# Molecular recognition of a Bacillaceae quinol monooxygenase by an antibody Fv

The target was quinol monooxygenase from Bacillaceae: MIIIHAFIKVNPEKRDEFLAAADKVMAGSKAEEGNISYHLYEDTKEQNSFVMVEEWKDQEAVKFHRGAPHYIAFGAESKSLLLGAPQVKVFEAEKLQ

The starting Fv, numbered sequentially along each chain: VH: EVQLVQSGAEVKKPGSSVKVSCKASGGTSSNISYSWVRQAPGQGLEWMGAIYSSANFKNYAQKFQGRVTITADESTSTAYMELSSLRSEDTAVYYCARADLGEDDVAYWGQGTLVTVSS VL: NFMLTQPHSVSESPGKTVTISCTRSSGSISALYIQWYQQRPGSAPTTVIYEDNKRPSGVPDRFSGSIDSSSNSASLTISGLKTEDEADYYCQSDDGTGQYAVFGGGTKLTVL

Here is the predicted structure of the unmutated complex.
Amino acid sequence: MIIIHAFIKVNPEKRDEFLAAADKVMAGSKAEEGNISYHLYEDTKEQNSFVMVEEWKDQEAVKFHRGAPHYIAFGAESKSLLLGAPQVKVFEAEKLQ
Amino acid sequence: EVQLVQSGAEVKKPGSSVKVSCKASGGTSSNISYSWVRQAPGQGLEWMGAIYSSANFKNYAQKFQGRVTITADESTSTAYMELSSLRSEDTAVYYCARADLGEDDVAYWGQGTLVTVSS
Amino acid sequence: NFMLTQPHSVSESPGKTVTISCTRSSGSISALYIQWYQQRPGSAPTTVIYEDNKRPSGVPDRFSGSIDSSSNSASLTISGLKTEDEADYYCQSDDGTGQYAVFGGGTKLTVL
């Protein structure tokens, strides 16, 4: 299983536009066969600081996702809405439960 | 600041393999990207592939798929690039580059390793 | 996929300003984050600009980066040119997927 945390700092003036763009990529990503989960969370102590928390079956699922139209469109659509590039962390994990 | 020290120059025969090491010092991130980039004499920079070392997640340029293996050992802060089935056109300086994924995603470069493939 | 195209060479006098272009062949340059590397003769590359227009610590503010959507290009601008700025300069991005890197062909800057 691959876990991805994408940390995103959004321009406060562009918050609603960002959330609309995020809704589109979440819908597309959750429909992918290799997706286990895909959710956006906000830091309760820092408004407009988000993390996209993603769970993928394997590396091939991640590679497919990053080539998908909804992912590419989100990258292009969101860039002008952010204060900087997303900070992406990638982990290989096993579910212990 | 991250510093990268690569293994020394190598002379290889066609058809053999080479493994270049890249040892990092400094840096505090647990989420690290290592990239390998080569430069043939008088030529530009050519990306070969990368690894996210904490996830063992790898991508290779299509040109090198099947000949390149990139690995990392987090316990020694060392990345490796192995290139097999060497040809004279593989003569190049091989660079590693590292980004600590966090506040500053600036790439830091190793000094380069000259690999000469001669018949 | 796409290419990043740079002029093969540029030259300018000390104290002047030079701009090095990096043009995306297909798709929008504005969808990418552009890095710029300086490589002096016989040396490893060093980062002078990252994420379009940010400078690493220690890079002088006479180095600047910008994006021009109308020409579909990124630019590295060096003002107050010094002889030590004579180097090869490369632009770089990912391929839009974050999985592969794309380098420009490089530009040789001569300071006369």

All structures and outcomes here were computed, and no binding was measured.

## Round 1: VL L32Y

Predicted binding under VL L32Y was severely impaired. Leucine had hydrogen-bonded to target K79 through its backbone, and tyrosine did the same, while VL Y33 gained a bond to the backbone of target A85. These contacts did not explain the loss, and the change was discarded.

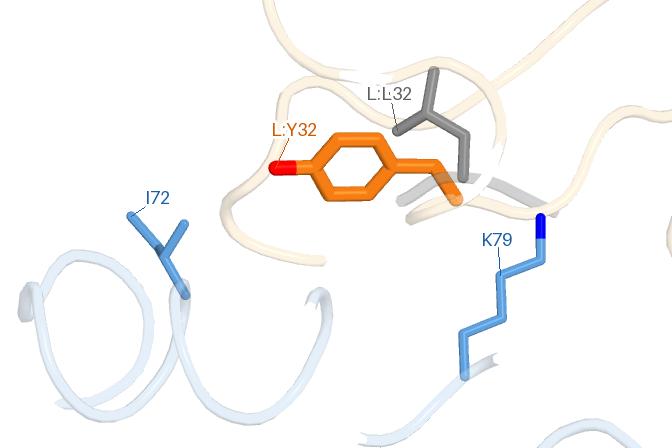
VL L32Y near target I72 and K79, with the old side chain in gray, the new one in orange and target residues in blue. In every panel, a dashed line is a polar contact in that particular model; the description keeps to bonds found in a majority of the models.

## Round 2: VH N31Y

The VH N31Y mutant was expected to bind far less avidly than the parent sequence. Asparagine in CDR-H1 had rested against K89 on a target strand, whereas the tyrosine variant could not be placed with confidence. The ring may have been too large for the site.

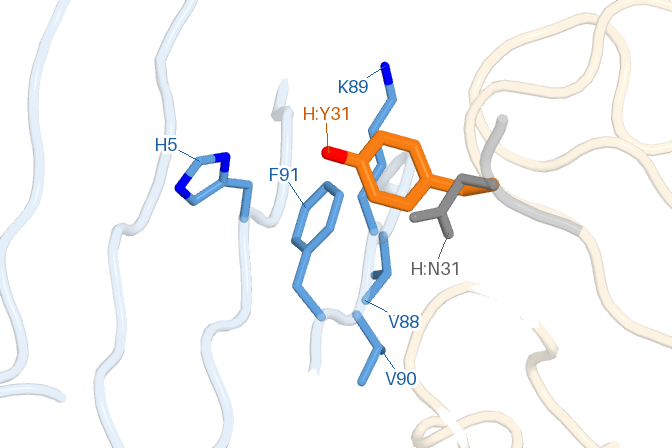
VH N31Y overlaid on the parent pose, beside target K89, V90 and F91.

## Round 3: VH N31M

In the model, VH N31M looked like a much worse binder than the parent sequence. The contact with target K89 again gave way to an uncertain pose. Since both a flexible side chain and a rigid ring failed, asparagine's small size or polar amide probably mattered.

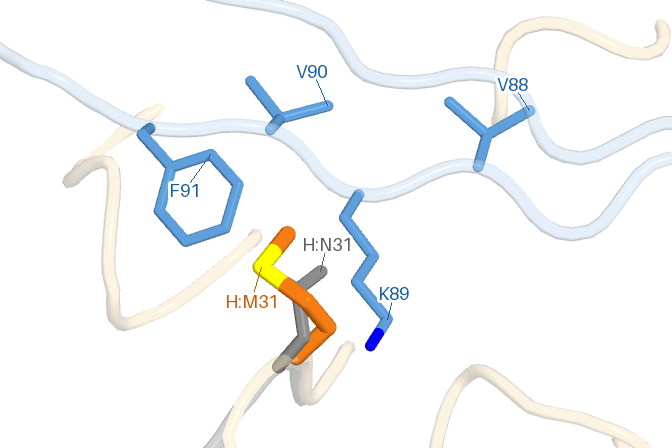
VH N31M overlaid on the parent pose, along target V88 to F91.

## Round 4: VH F57H/G102R and VL L32D

Computed binding fell sharply under VH F57H/G102R with VL L32D. VH F57 had lain against target Q59, V62, K63 and V90, while the backbones of VH G102 and VL L32 had bonded to target Q87 and K79, respectively. No reliable pose emerged for the variant. Histidine may have been too polar for the target's valines, but its effect was not isolated.

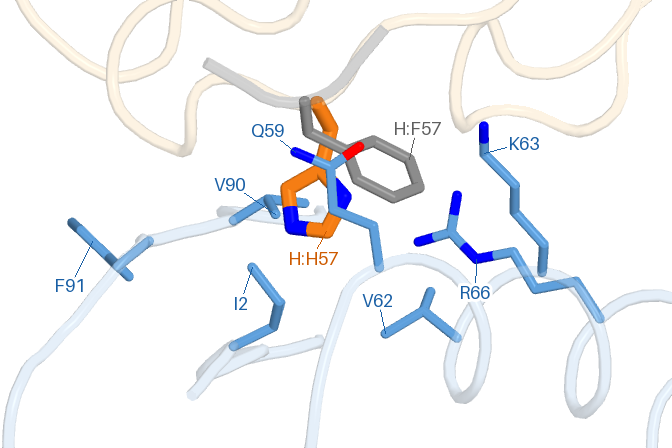
VH F57H superposed on the parent pose, with target Q59, V62, K63 and V90.

## Round 5: VH N59S/D105T and VL G96D

The mutant combining VH N59S/D105T and VL G96D was predicted to bind much less avidly than the parent sequence. VH D105 had hydrogen-bonded to target Q87, VH N59 had grazed target K63, and VL G96 had brushed target Y71 and I72. The new complex was too uncertain to interpret. A lost hydrogen bond or crowding at the former glycine could have contributed.

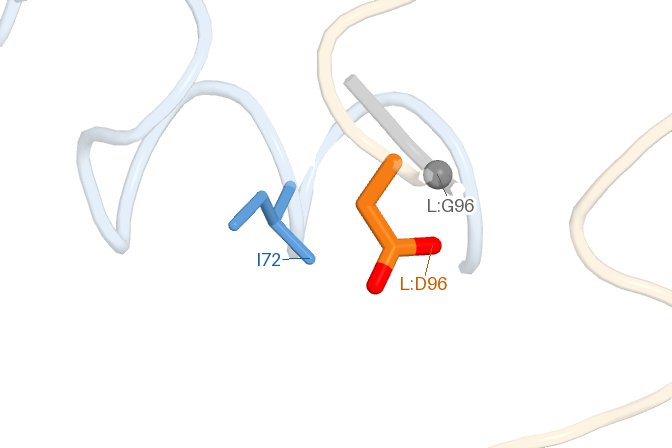
VL G96D superposed on the parent pose, near target I72.

## Round 6: VH A55D

As modelled, VH A55D looked like a worse binder than the parent sequence. Alanine in CDR-H2 had nestled against target V90 and F91. Aspartate instead met target E92 and bonded through its backbone to target Q59. Meanwhile VH N56 lost its bond to that glutamine, and VH F57 lost contact with target V62. A carboxylate probably suited neither the nonpolar patch nor the nearby glutamate.

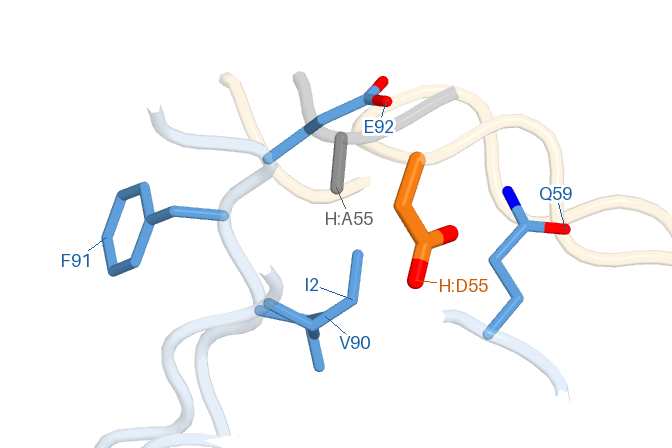
VH A55D with target Q59, V90, F91 and E92.

## Round 7: VL Q99E

Binding under VL Q99E was predicted to be impaired. Glutamine in CDR-L3 had contacted K63 and R66 on a target helix and hydrogen-bonded to the K63 backbone. Glutamate formed a salt bridge with target R66 but gave up both interactions with K63. The new charge pair apparently did not compensate for losing the amide, which can donate a hydrogen bond as a carboxylate cannot.

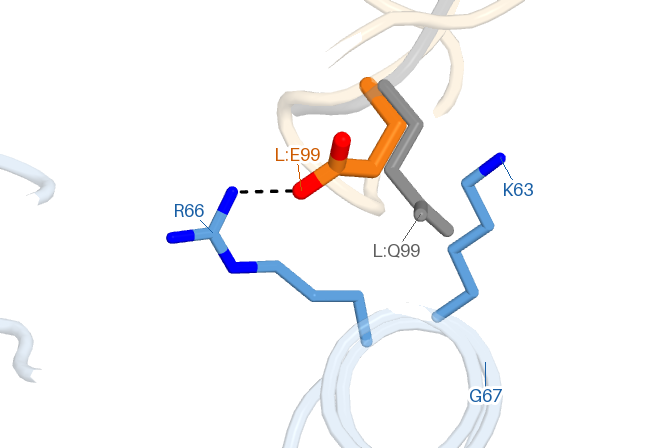
VL Q99E beside target K63, R66 and G67.

## Round 8: VH S54R

The VH S54R mutant was expected to bind far less avidly than the parent sequence. Serine in CDR-H2 had hydrogen-bonded to the backbone of target V90, while arginine found no consistent partner. The long side chain was probably unable to reproduce so close an approach to the strand.

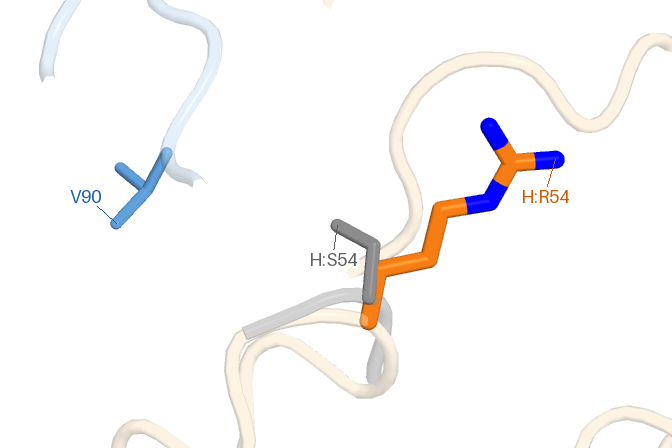
VH S54R near target V90.

## Round 9: VL Q99Y

The VL Q99Y variant looked, by prediction, like a far poorer binder than the parent sequence. Glutamine's contacts with target K63 and R66 were replaced by no dependable binding arrangement. Together with round 7, this suggested that the amide suited the helix better than either an acid or a bulky ring.

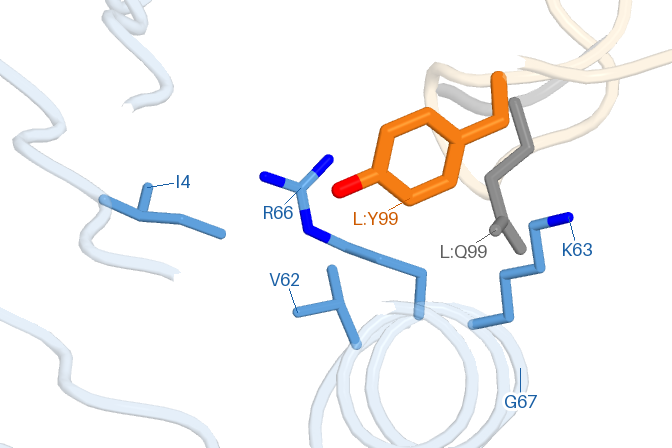
VL Q99Y with target V62, K63, R66 and G67.

## Round 10: VH S33Y/G102T and VL A31D

Predicted binding improved under VH S33Y/G102T with VL A31D, and this variant replaced the starting Fv as the parent sequence. Neither serine nor tyrosine at VH position 33 held a stable target contact. VH G102 had bonded through its backbone to target Q87, whereas threonine only skimmed target K89. VL D31 lay against target A76, as alanine had.

The aspartate may have complemented the positive charge of nearby target K79, although no salt bridge appeared. The contacts offered no clear explanation, and no single change could be credited.

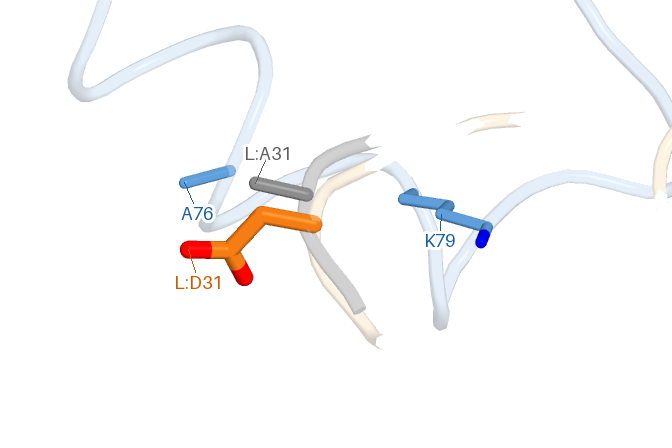
VL A31D beside target A76 and K79.

## Round 11: VH Y52N/F57I and VL Y33R

The mutant carrying VH Y52N/F57I and VL Y33R was computed to bind much less avidly than the new parent sequence. VH Y52 had covered target V90, and VH F57 had covered target Q59, V62 and K63. Both replacements lay at target L83 instead, the asparagine only loosely. Of the tyrosine's contacts with target K79, G84 and A85, VL R33 kept only the last.

VH A55 also left target F91 and E92, and VH E103 lost its backbone bond to target Q87. Removing the aromatic rings together seemed to have dislodged the Fv from its position.

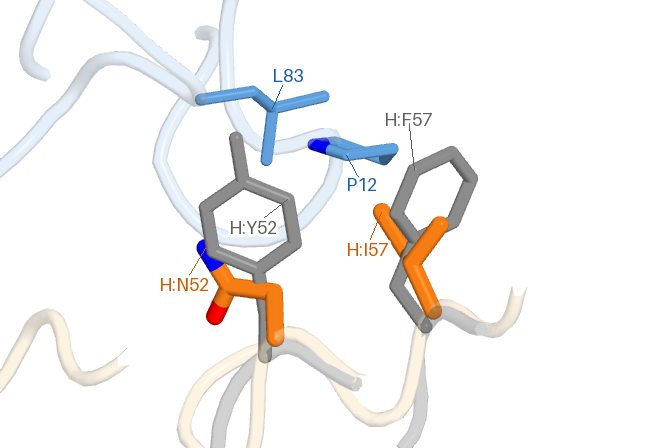
VH Y52N/F57I near target P12 and L83, with the parent Fv overlaid on the new pose.

## Round 12: VL D31I

In the model, VL D31I looked like a much worse binder than the parent sequence. Aspartate in CDR-L1 had touched A76 on a target helix, but isoleucine settled against target V90 on the strand. This implied a reoriented Fv, perhaps because the larger hydrophobic side chain favored another nonpolar surface.

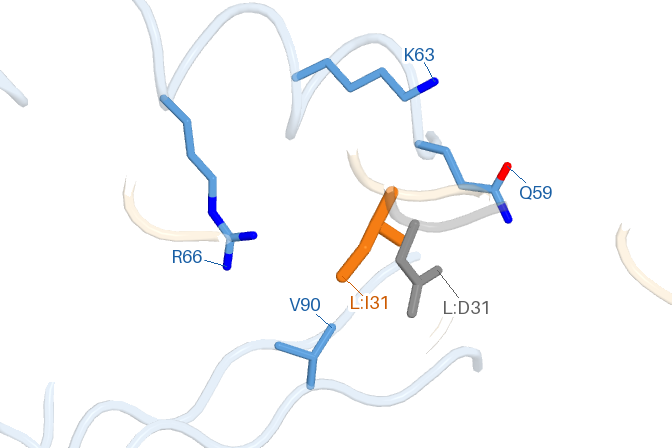
VL D31I with target Q59, K63, R66 and V90, the parent Fv overlaid on the new pose.

## Round 13: VL D31N/G96T/T97S

Modelled binding under VL D31N/G96T/T97S was greatly impaired. VL D31 had contacted target A76, VL G96 had grazed target I72, and VL T97 had leaned on target R66 and I72. The variant's placement was unreliable. As in round 5, VL G96 had been replaced in a failing combination, which hinted at a need for glycine without establishing it.

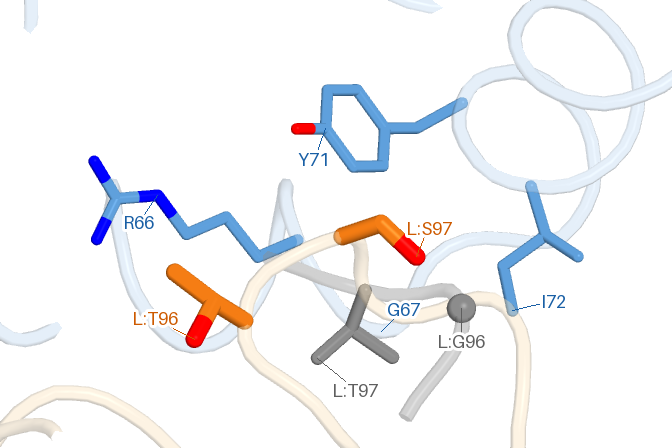
VL G96T/T97S beside target R66, G67, Y71 and I72.

## Round 14: VH A55R/T102E and VL Y33F

The mutant with VH A55R/T102E and VL Y33F was expected to bind far less avidly than the parent sequence. VH A55 had fitted against target V90, F91 and E92, but arginine kept only a glancing contact with E92, and VH F57 lost target K63. VL F33 preserved the tyrosine's contacts with target K79, G84 and A85.

VH E102 turned a marginal contact with target K89 into a salt bridge, and the VH K58 backbone gained a bond to target Q59. Disrupted CDR-H2 packing plausibly outweighed these gains, though the changes were not tested separately.

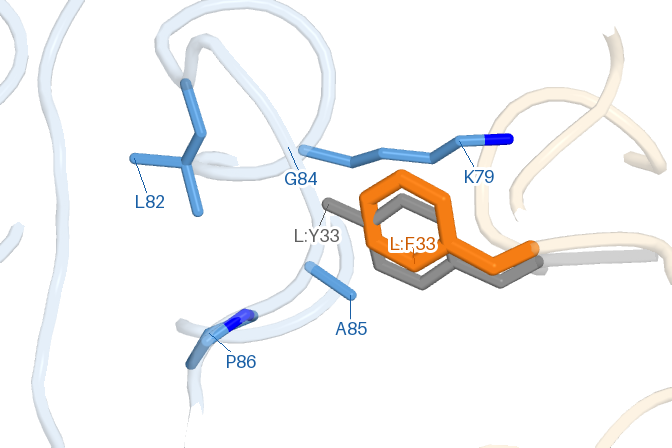
VL Y33F with target K79, G84, A85 and P86.

## Round 15: VH L101G

As modelled, VH L101G looked like a better binder than the parent sequence, and it was kept. Leucine in CDR-H3 had only brushed target Q87 and V88. Glycine retained a faint contact with Q87, while VH E103 lost its backbone bond to that target residue. The contacts did not account for the gain; removing a little-used side chain may have let the loop relax.

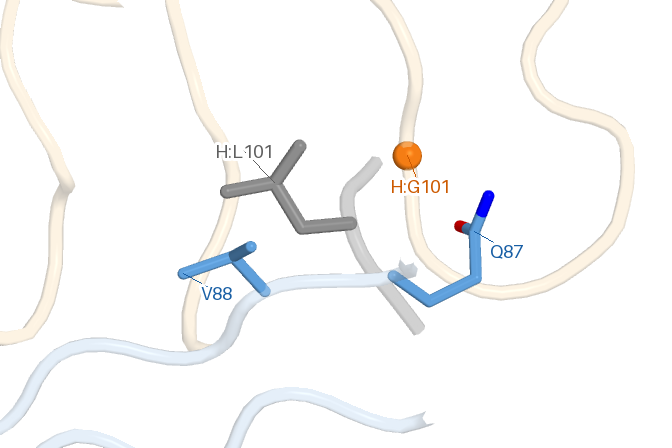
VH L101G near target Q87 and V88.

## VH S33Y/L101G/G102T and VL A31D

The best design came from round 15: VH: EVQLVQSGAEVKKPGSSVKVSCKASGGTSSNIYYSWVRQAPGQGLEWMGAIYSSANFKNYAQKFQGRVTITADESTSTAYMELSSLRSEDTAVYYCARADGTEDDVAYWGQGTLVTVSS VL: NFMLTQPHSVSESPGKTVTISCTRSSGSISDLYIQWYQQRPGSAPTTVIYEDNKRPSGVPDRFSGSIDSSSNSASLTISGLKTEDEADYYCQSDDGTGQYAVFGGGTKLTVL

It was predicted to bind far better than the starting Fv, and its interface was modelled with confidence.

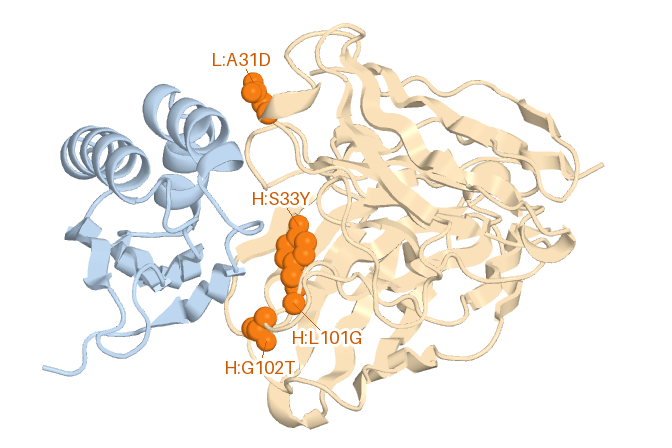
The final complex, with the target in pale blue, the Fv in pale orange and side chains differing from the start as orange spheres.

## What the predictions favored

Along the target strand from K89 to E92, the predictions favored compact side chains: polar VH N31 and S54, and nonpolar VH A55. In the final model, VH N31 bonded to the target V90 backbone, and VH S54 paired backbone to backbone with target E92. At the target helix bearing K63 and R66, glutamine was preferred at VL position 99.

Aromatic residues supplied broad packing, although they were changed only in combinations. VH Y52 covered target V90, VH F57 bridged helix and strand, and VL Y33 lay over target K79, G84 and A85. Target K79 was also held by a salt bridge from VL D52 and by the backbones of VL S30 and L32.

The predicted gains came from lightly engaged positions: glycine at VH 101 and, as a group, VH Y33, VH T102 and VL D31. The models disfavored larger side chains at VH 31, 54 and 55, isoleucine at VL 31, tyrosine at VL 32, and new salt bridges that came with a loss of existing close contacts.